# Fitting a helix to an Acetobacterium rubrerythrin domain

How can a binder cover greasy side chains while accommodating the charges around them? That is the problem on this rubrerythrin diiron-binding domain-containing protein from Acetobacterium, where leucine, methionine and tyrosine lie among lysines and an arginine. Every structure and binding effect here is computed, and however plausible, none is a measurement.

Target sequence: MNLQEYFLELSHVEKLGEDLYEEFSESCSEKLKPVVLAFSQEEAKHQRLMLDLSRDEHIKDEMVNKEIELILNQQIDHIKINGGKLDIHSEKEFFQFALQVEKNSIDIYSAQLSVYEKESNKYKMFKNITKEERKHMLFILDRLYELK

Starting 93-residue minibinder: MTPAQQEDLIGAIIMINAALVLIQLTKDEIEEALREKPELRQVLADVEQVQAGFQQLLKDLLETGEHDTARADALKARFDQLYARFKELAAAN

Backbone model:
Amino acid sequence: MNLQEYFLELSHVEKLGEDLYEEFSESCSEKLKPVVLAFSQEEAKHQRLMLDLSRDEHIKDEMVNKEIELILNQQIDHIKINGGKLDIHSEKEFFQFALQVEKNSIDIYSAQLSVYEKESNKYKMFKNITKEERKHMLFILDRLYELK
Amino acid sequence: MTPAQQEDLIGAIIMINAALVLIQLTKDEIEEALREKPELRQVLADVEQVQAGFQQLLKDLLETGEHDTARADALKARFDQLYARFKELAAAN
Repeated sequence: MNLQEYFLELSHVEKLGEDLYEEFSESCSEKLKPVVLAFSQEEAKHQRLMLDLSRDEHIKDEMVNKEIELILNQQIDHIKINGGKLDIHSEKEFFQFALQVEKNSIDIYSAQLSVYEKESNKYKMFKNITKEERKHMLFILDRLYELK
Repeated sequence: MTPAQQEDLIGAIIMINAALVLIQLTKDEIEEALREKPELRQVLADVEQVQAGFQQLLKDLLETGEHDTARADALKARFDQLYARFKELAAAN
């Protein structure tokens, strides 16, 4: 796929992430609700950033790296296959599912870091998104440790 | 394996993965500071060695089914020391 199609598809995946956290916020404990809603809002920001990139005329004819495209397809498959089986009312099942979502997202965004120069705005944007996803992953791992 | 032994193994895997995530977040902070504080290069290299140590610890745990707690504690203590050194150098003028 070309890079425009890639970022558009990635924006759709981020929307799914936003919706998943929002849905879980309605069934999770009151203690978790503020953090889960914050994660949902961060996914919403990532979705808008990817949508904006998909509309950038300077990337229209560029091709996505084959390895990066594969990682995106792995994320889509995970959400389709395992998201359909998810009990959203089970904190453990939700965070086990979300852990893999965040891990795949980290791989997706960190792979972009080799594409851009370290001082570029795109490098800084992808670095920040990757950092935010790592913080989500760390929170999830801490919760799974308590629920083991 | 007993259920209690399974829980201990799962907990060790989760803890090692959490350490690896925290280490990568710390490496990213150090890399951002390197332009203004090039003396942090040695701290970064040492943190990378701790990261490799945790990666090997996880590999060994998954291959043998046994968690080397002494090695994990030593790696964590070394990381805490490096993190303190990073904060000290980052605060210096």

The binder presents its first helix, with I14, N17, A18 and V21 covering a hydrophobic patch around target L141. Farther along, Q24 and L25 lie against target R134, while D28 and E31 pair with target K127. All edits are to the binder, and each candidate is made from and compared with the incumbent, the best design so far.

## The first helix and its surroundings

What does I14→M/A18→P/D28→F do to affinity? It sharply lowers predicted affinity, so the starting design stays. No reliable placement emerges. Originally, I14 and A18 both touch target L141, and D28 pairs with target K127. Proline may distort the helix and phenylalanine cannot form that salt bridge, but their effects are not separated.

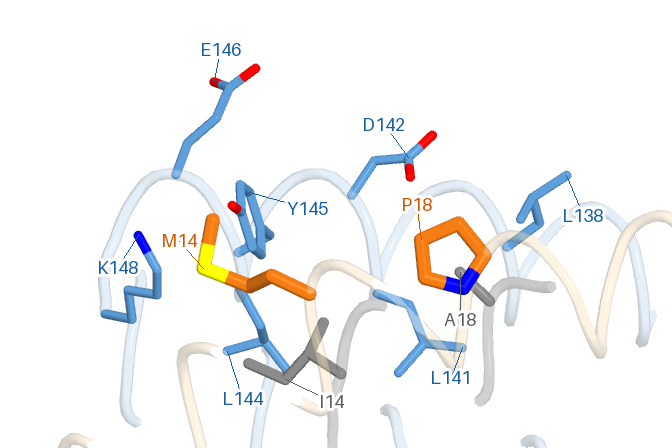
I14→M/A18→P laid onto the earlier pose near target L141, L144 and Y145, with old side chains gray, new ones orange and target residues blue. The close-ups each come from a single predicted structure, whose polar contacts are dashed; some don't hold up in repeat predictions, and the text doesn't count them.

Would E7→K/Y83→R/K87→F/A90→E make a stronger or weaker candidate? Stronger, the prediction says, and it becomes the incumbent. K7 rests against target K148, which E7 only grazes. The other edits, in the third helix, make no lasting target contact, and binder E31 loses its salt bridge to target K127. These contacts do not readily explain the gain.

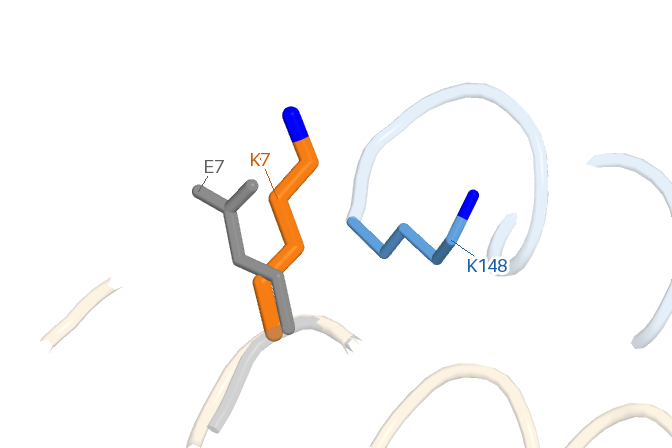
E7→K beside target K148.

Does D8→E/I10→T/T64→G compromise binding? Yes, predicted binding weakens, and the edits are dropped. The binder shifts, with E8 gaining a salt bridge to target K92 and T10 losing isoleucine's faint contact with target K148. Position 64 stays off the interface, although glycine there might loosen the second helix.

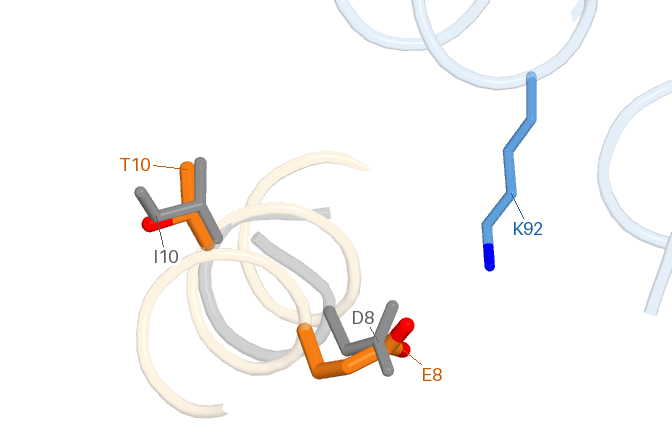
D8→E/I10→T with target K92, the old binder laid onto the new pose.

## The hydrophobic patch and its rim

Is I10→T/I14→L/N17→E deleterious to binding? No, it is predicted to be advantageous, and this candidate becomes the incumbent. T10 gives up a marginal touch on target K148. L14 keeps target L144 and Y145 but releases L141. E17 retains asparagine's contact with target L141 and adds a salt bridge to target K103. Glutamate plausibly suits this border between grease and charge, though no edit is isolated. This design also pairs binder E31 and R35 with target K127 and E119, respectively.

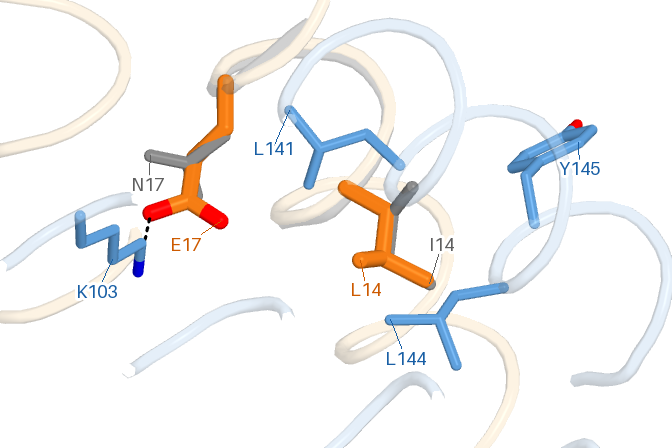
I14→L/N17→E among target K103, L141, L144 and Y145.

Is E17→L/V21→L/L22→F affinity-enhancing, affinity-reducing or neutral? Strongly affinity-reducing in the model, so the incumbent stands. L17 still touches target L141 but cannot pair with K103. L21 meets the same target residues as valine, R134, M137 and L138, while F22 loses a faint contact with L138. The missing charge pair is a likely cost, and extra bulk may contribute.

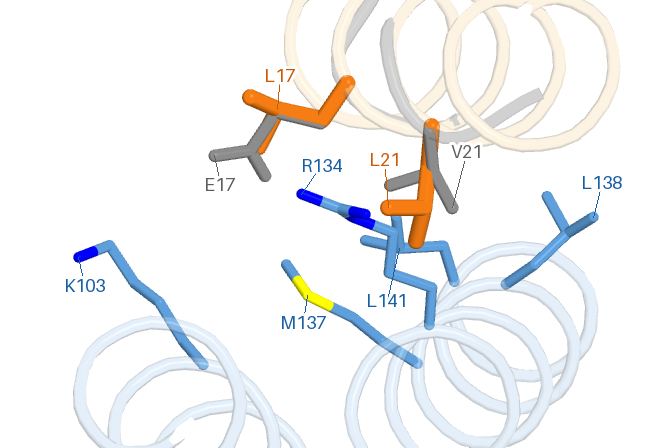
E17→L/V21→L near target K103, R134, M137, L138 and L141.

Which way does K7→W/G11→F/L14→W/Q24→K shift affinity? Steeply downward, by prediction, and it is set aside. The binder moves: W7 trades target K148 for a hydrogen bond to Q96, and F11 meets target Q96 and L144, where glycine only brushes Y145 and K148. W14 leaves target L144 and Y145 for H78 and Q100, and K24 loses target R134. The aromatic rings may be too large for the original fit.

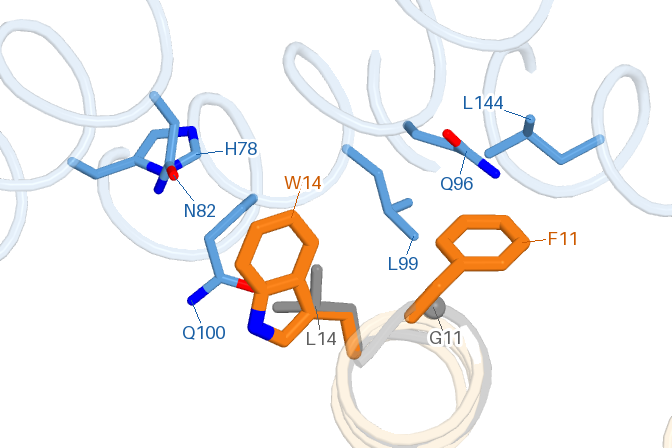
G11→F/L14→W near target H78, Q96, Q100 and L144, the old binder laid onto the new pose.

What does L14→I/E17→D/Q49→E do to affinity? Predicted affinity falls a long way, and the incumbent remains. In an altered pose, I14 meets target L99 instead of L144 and Y145. D17 touches target K103 without a salt bridge and loses L141. Position 49 stays off the interface. Aspartate, one carbon shorter, may lack glutamate's reach.

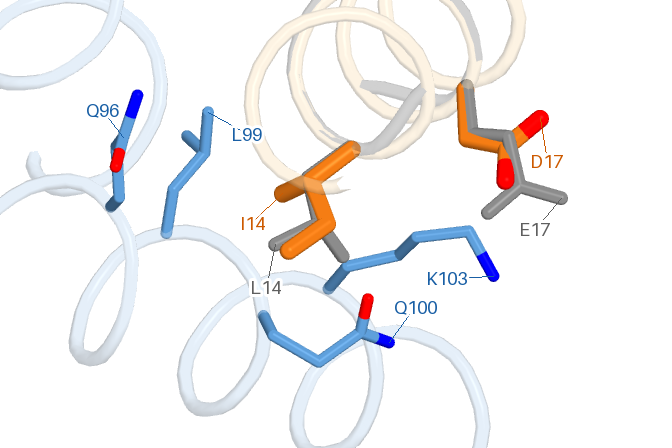
L14→I/E17→D near target L99 and K103, the old binder laid onto the new pose.

Would L14→I/E17→D/R78→K bind more strongly or more weakly? Much more weakly, it is predicted, so it is not kept. Again the binder shifts, I14 moves to target L99, and D17 touches target K103 without pairing. Binder position 78, in the third helix, makes no steady contact either way. The repeated result points toward the two shared edits.

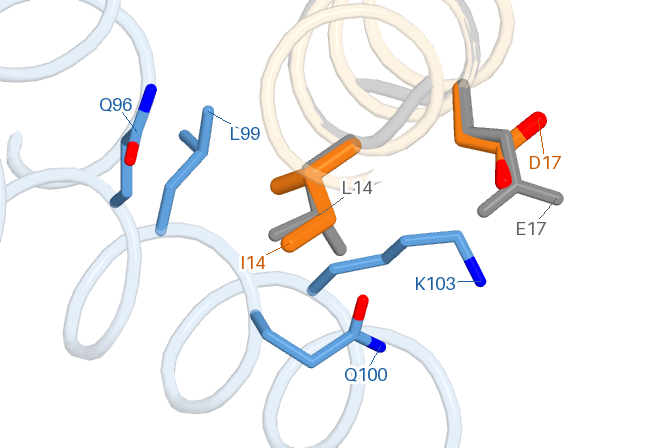
L14→I/E17→D beside target Q96, L99, Q100 and K103, the old binder laid onto the new pose.

## Along the length of the binding helix

Does L14→M/E31→Q/R35→L compromise binding? Yes, severely in the prediction, and the incumbent holds. The pose changes, taking M14 from target L144 and Y145 to Q100. Neutral Q31 and L35 lose the salt bridges to target K127 and E119, which may help hold that end of the helix in register.

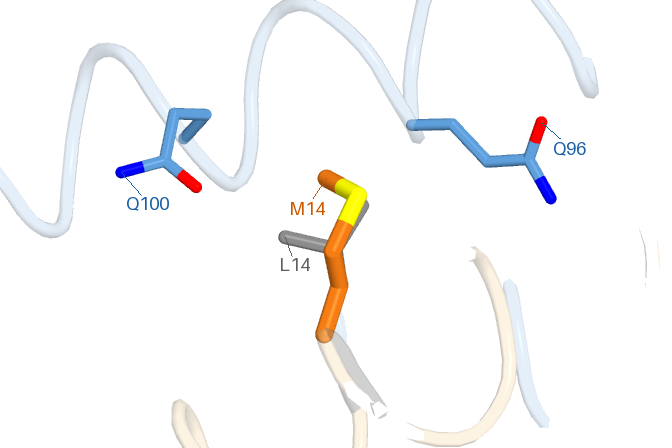
L14→M near target Q96 and Q100, the old binder laid onto the new pose.

Is L14→I/I16→L/E17→M/P38→E deleterious? Yes, it is expected to be highly so, and it is discarded. The model finds no dependable pose, so new contacts cannot be read. In the incumbent, positions 16 and 38 are off the interface and L14 covers target L144 and Y145. Methionine cannot replace E17's charge opposite target K103, which is one possible cause.

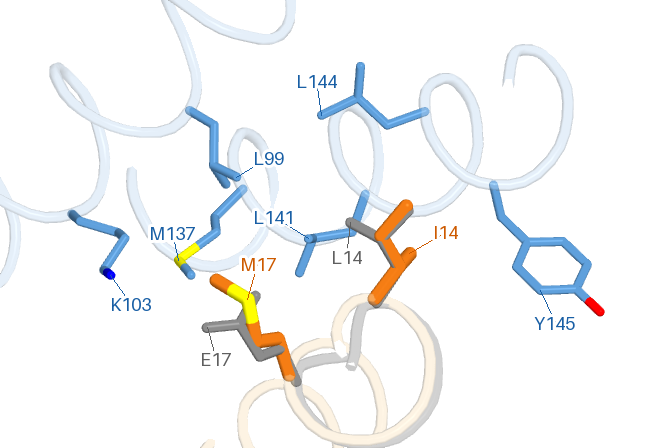
L14→I/E17→M with target K103, L141, L144 and Y145.

Does Q24→W/L25→W/D28→Y enhance affinity, reduce it or leave it alone? It greatly reduces computed affinity and is not adopted. With the binder repositioned, W24 loses target R134. W25 keeps R134 but exchanges target K131 and K135 for I106, S110, L113 and T130. Y28 leaves target K127 and hydrogen-bonds to Y123. The rings find new partners, apparently at the expense of the original fit.

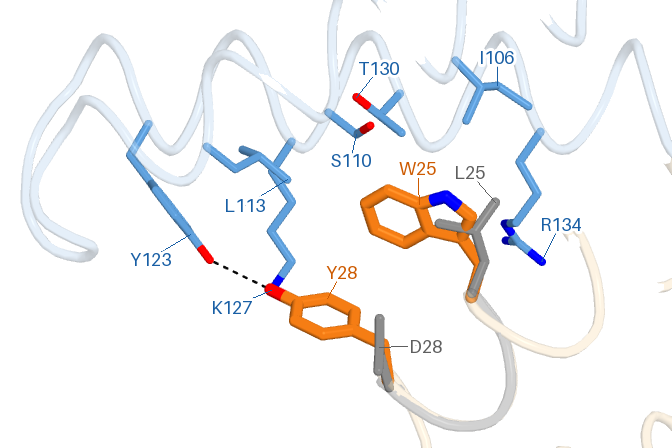
L25→W/D28→Y near target I106, Y123, K127 and R134, the old binder laid onto the new pose.

In which direction does A18→W/Q24→D/L25→D move affinity? Far downward, the model indicates, leaving the incumbent in place. W18 touches target L138 instead of L141. D24 and D25 gain salt bridges to target K127 and K131, respectively, but both give up target R134, and D25 also loses K135. Exposed charge pairs may not repay the lost packing, though tryptophan's bulk could also be responsible.

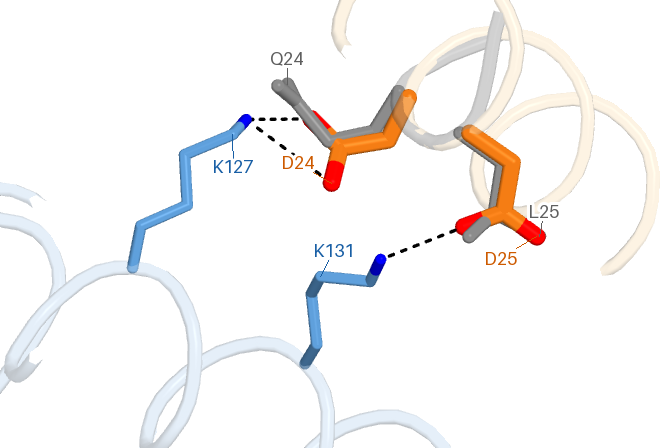
Q24→D/L25→D with target K127 and K131, the old binder laid onto the new pose.

What does I13→T/L14→I/E17→D do to affinity? It lowers predicted affinity substantially and is not carried forward. Position 13 has no steady contact before or after. The binder moves, I14 lands on target L99 and Q100, and D17 touches target K103 without a salt bridge. Since isoleucine sits on the patch in the starting design, aspartate or the combination seems more suspect than isoleucine alone.

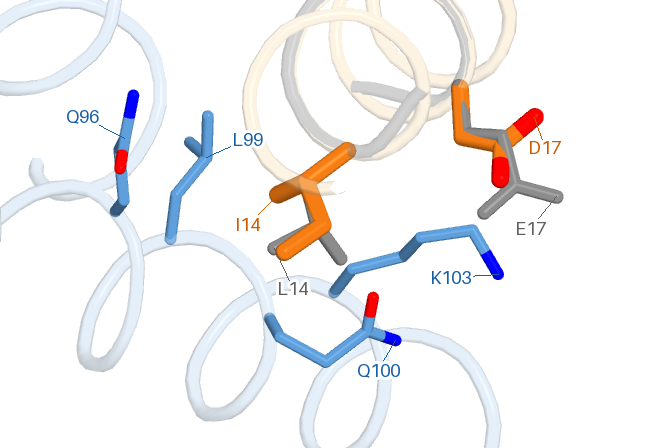
L14→I/E17→D near target L99, Q100 and K103, the old binder laid onto the new pose.

Would L14→M/Q24→K/L25→Y be a stronger or weaker candidate? Far weaker, by prediction, so the incumbent stays. In a changed pose, M14 leaves target L144 and Y145 for Q100. K24 loses target R134, perhaps through repulsion between like charges. Y25 retains R134 but swaps target K131 and K135 for I106.

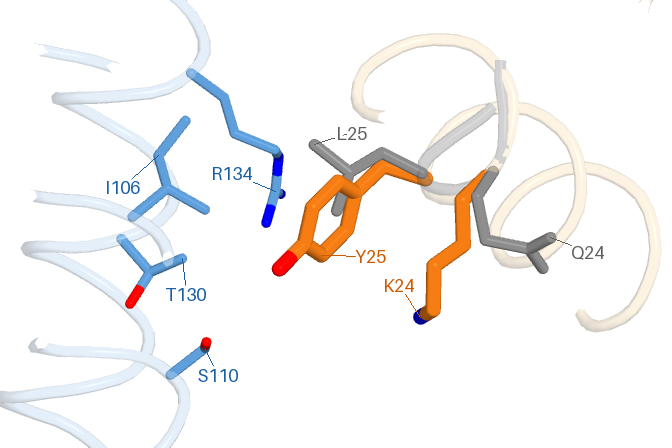
Q24→K/L25→Y near target I106 and R134, the old binder laid onto the new pose.

Does K7→I/L25→F/E32→L compromise binding? Yes, the predicted loss is large, and the edits are dropped. I7 loses target K148, and position 32 stays out of contact. F25, like tyrosine, meets target I106 and R134 in a different pose. Leucine may simply nest better among the hydrocarbon stems of target K131, R134 and K135.

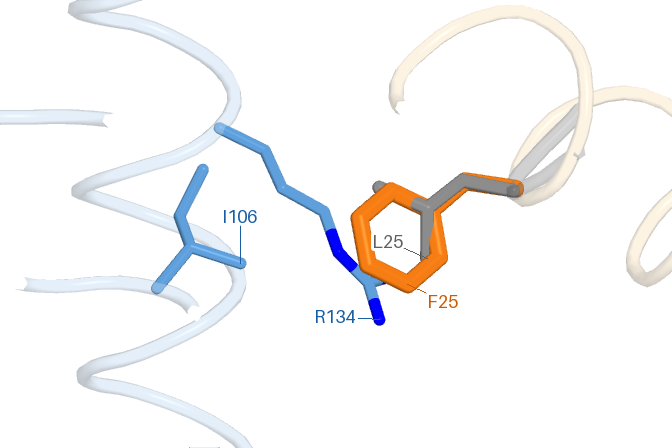
L25→F beside target I106 and R134, the old binder laid onto the new pose.

Is E17→D/L22→M/E31→W/R35→K deleterious? Yes, markedly so in the model, and the incumbent is retained. As the binder shifts, M22 settles against target R134, M137 and L138, where leucine only grazes L138. However, D17 hardly reaches target K103, and W31 and K35 lose the pairings with target K127 and E119. The added packing apparently cannot offset the lost salt bridges.

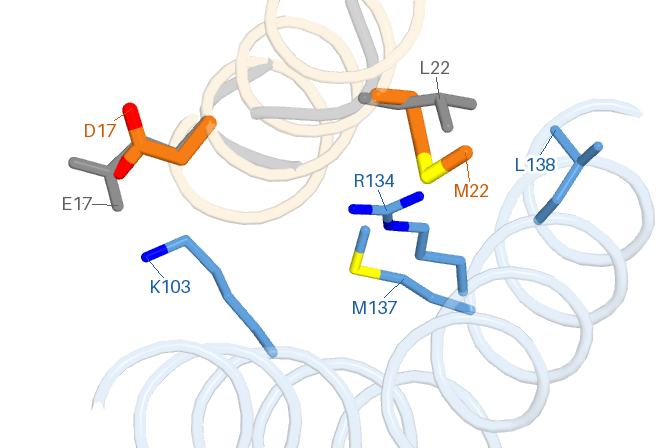
E17→D/L22→M near target K103, R134, M137 and L138, the old binder laid onto the new pose.

## The whole interface

The best design combines E7→K/Y83→R/K87→F/A90→E with I10→T/I14→L/N17→E. Its interface is confidently modelled, and it is predicted to bind far better than the start.

Final sequence: MTPAQQKDLTGAILMIEAALVLIQLTKDEIEEALREKPELRQVLADVEQVQAGFQQLLKDLLETGEHDTARADALKARFDQLRARFFELEAAN

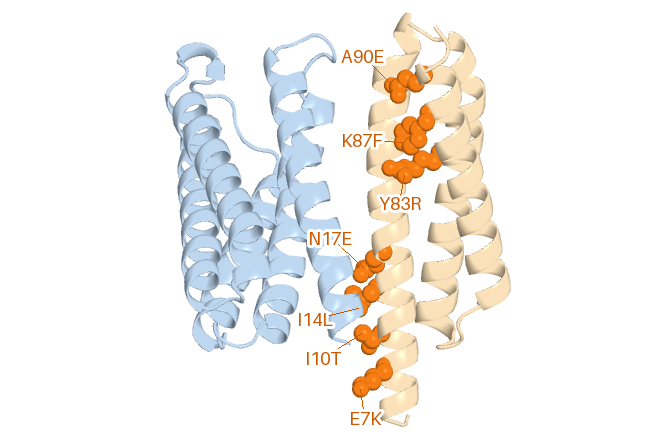
The final complex, with the target pale blue, the binder pale orange and side chains that differ from the start as orange spheres.

The predictions favor a helix with modestly sized hydrophobic side chains: L14 on target L144 and Y145, A18 on target L141, V21 on target R134, M137 and L138, and L25 along target K131, R134 and K135. At position 17 they favor glutamate, which both touches target L141 and pairs with K103.

Around this core, the favored design keeps K7 against target K148, neutral Q24 against target R134 and D28 against target K127, with E31 and R35 forming salt bridges to target K127 and E119.

Because edits come in groups, individual preferences remain inferences. The predictions argue against aromatic rings at 14, 18, 24, 25 or 28, proline within the binding helix, shortening or neutralizing E17, charging position 24, and giving up the charge pairs at 31 and 35. New contacts appear to be worth little when they displace the helix from the patch around target L141.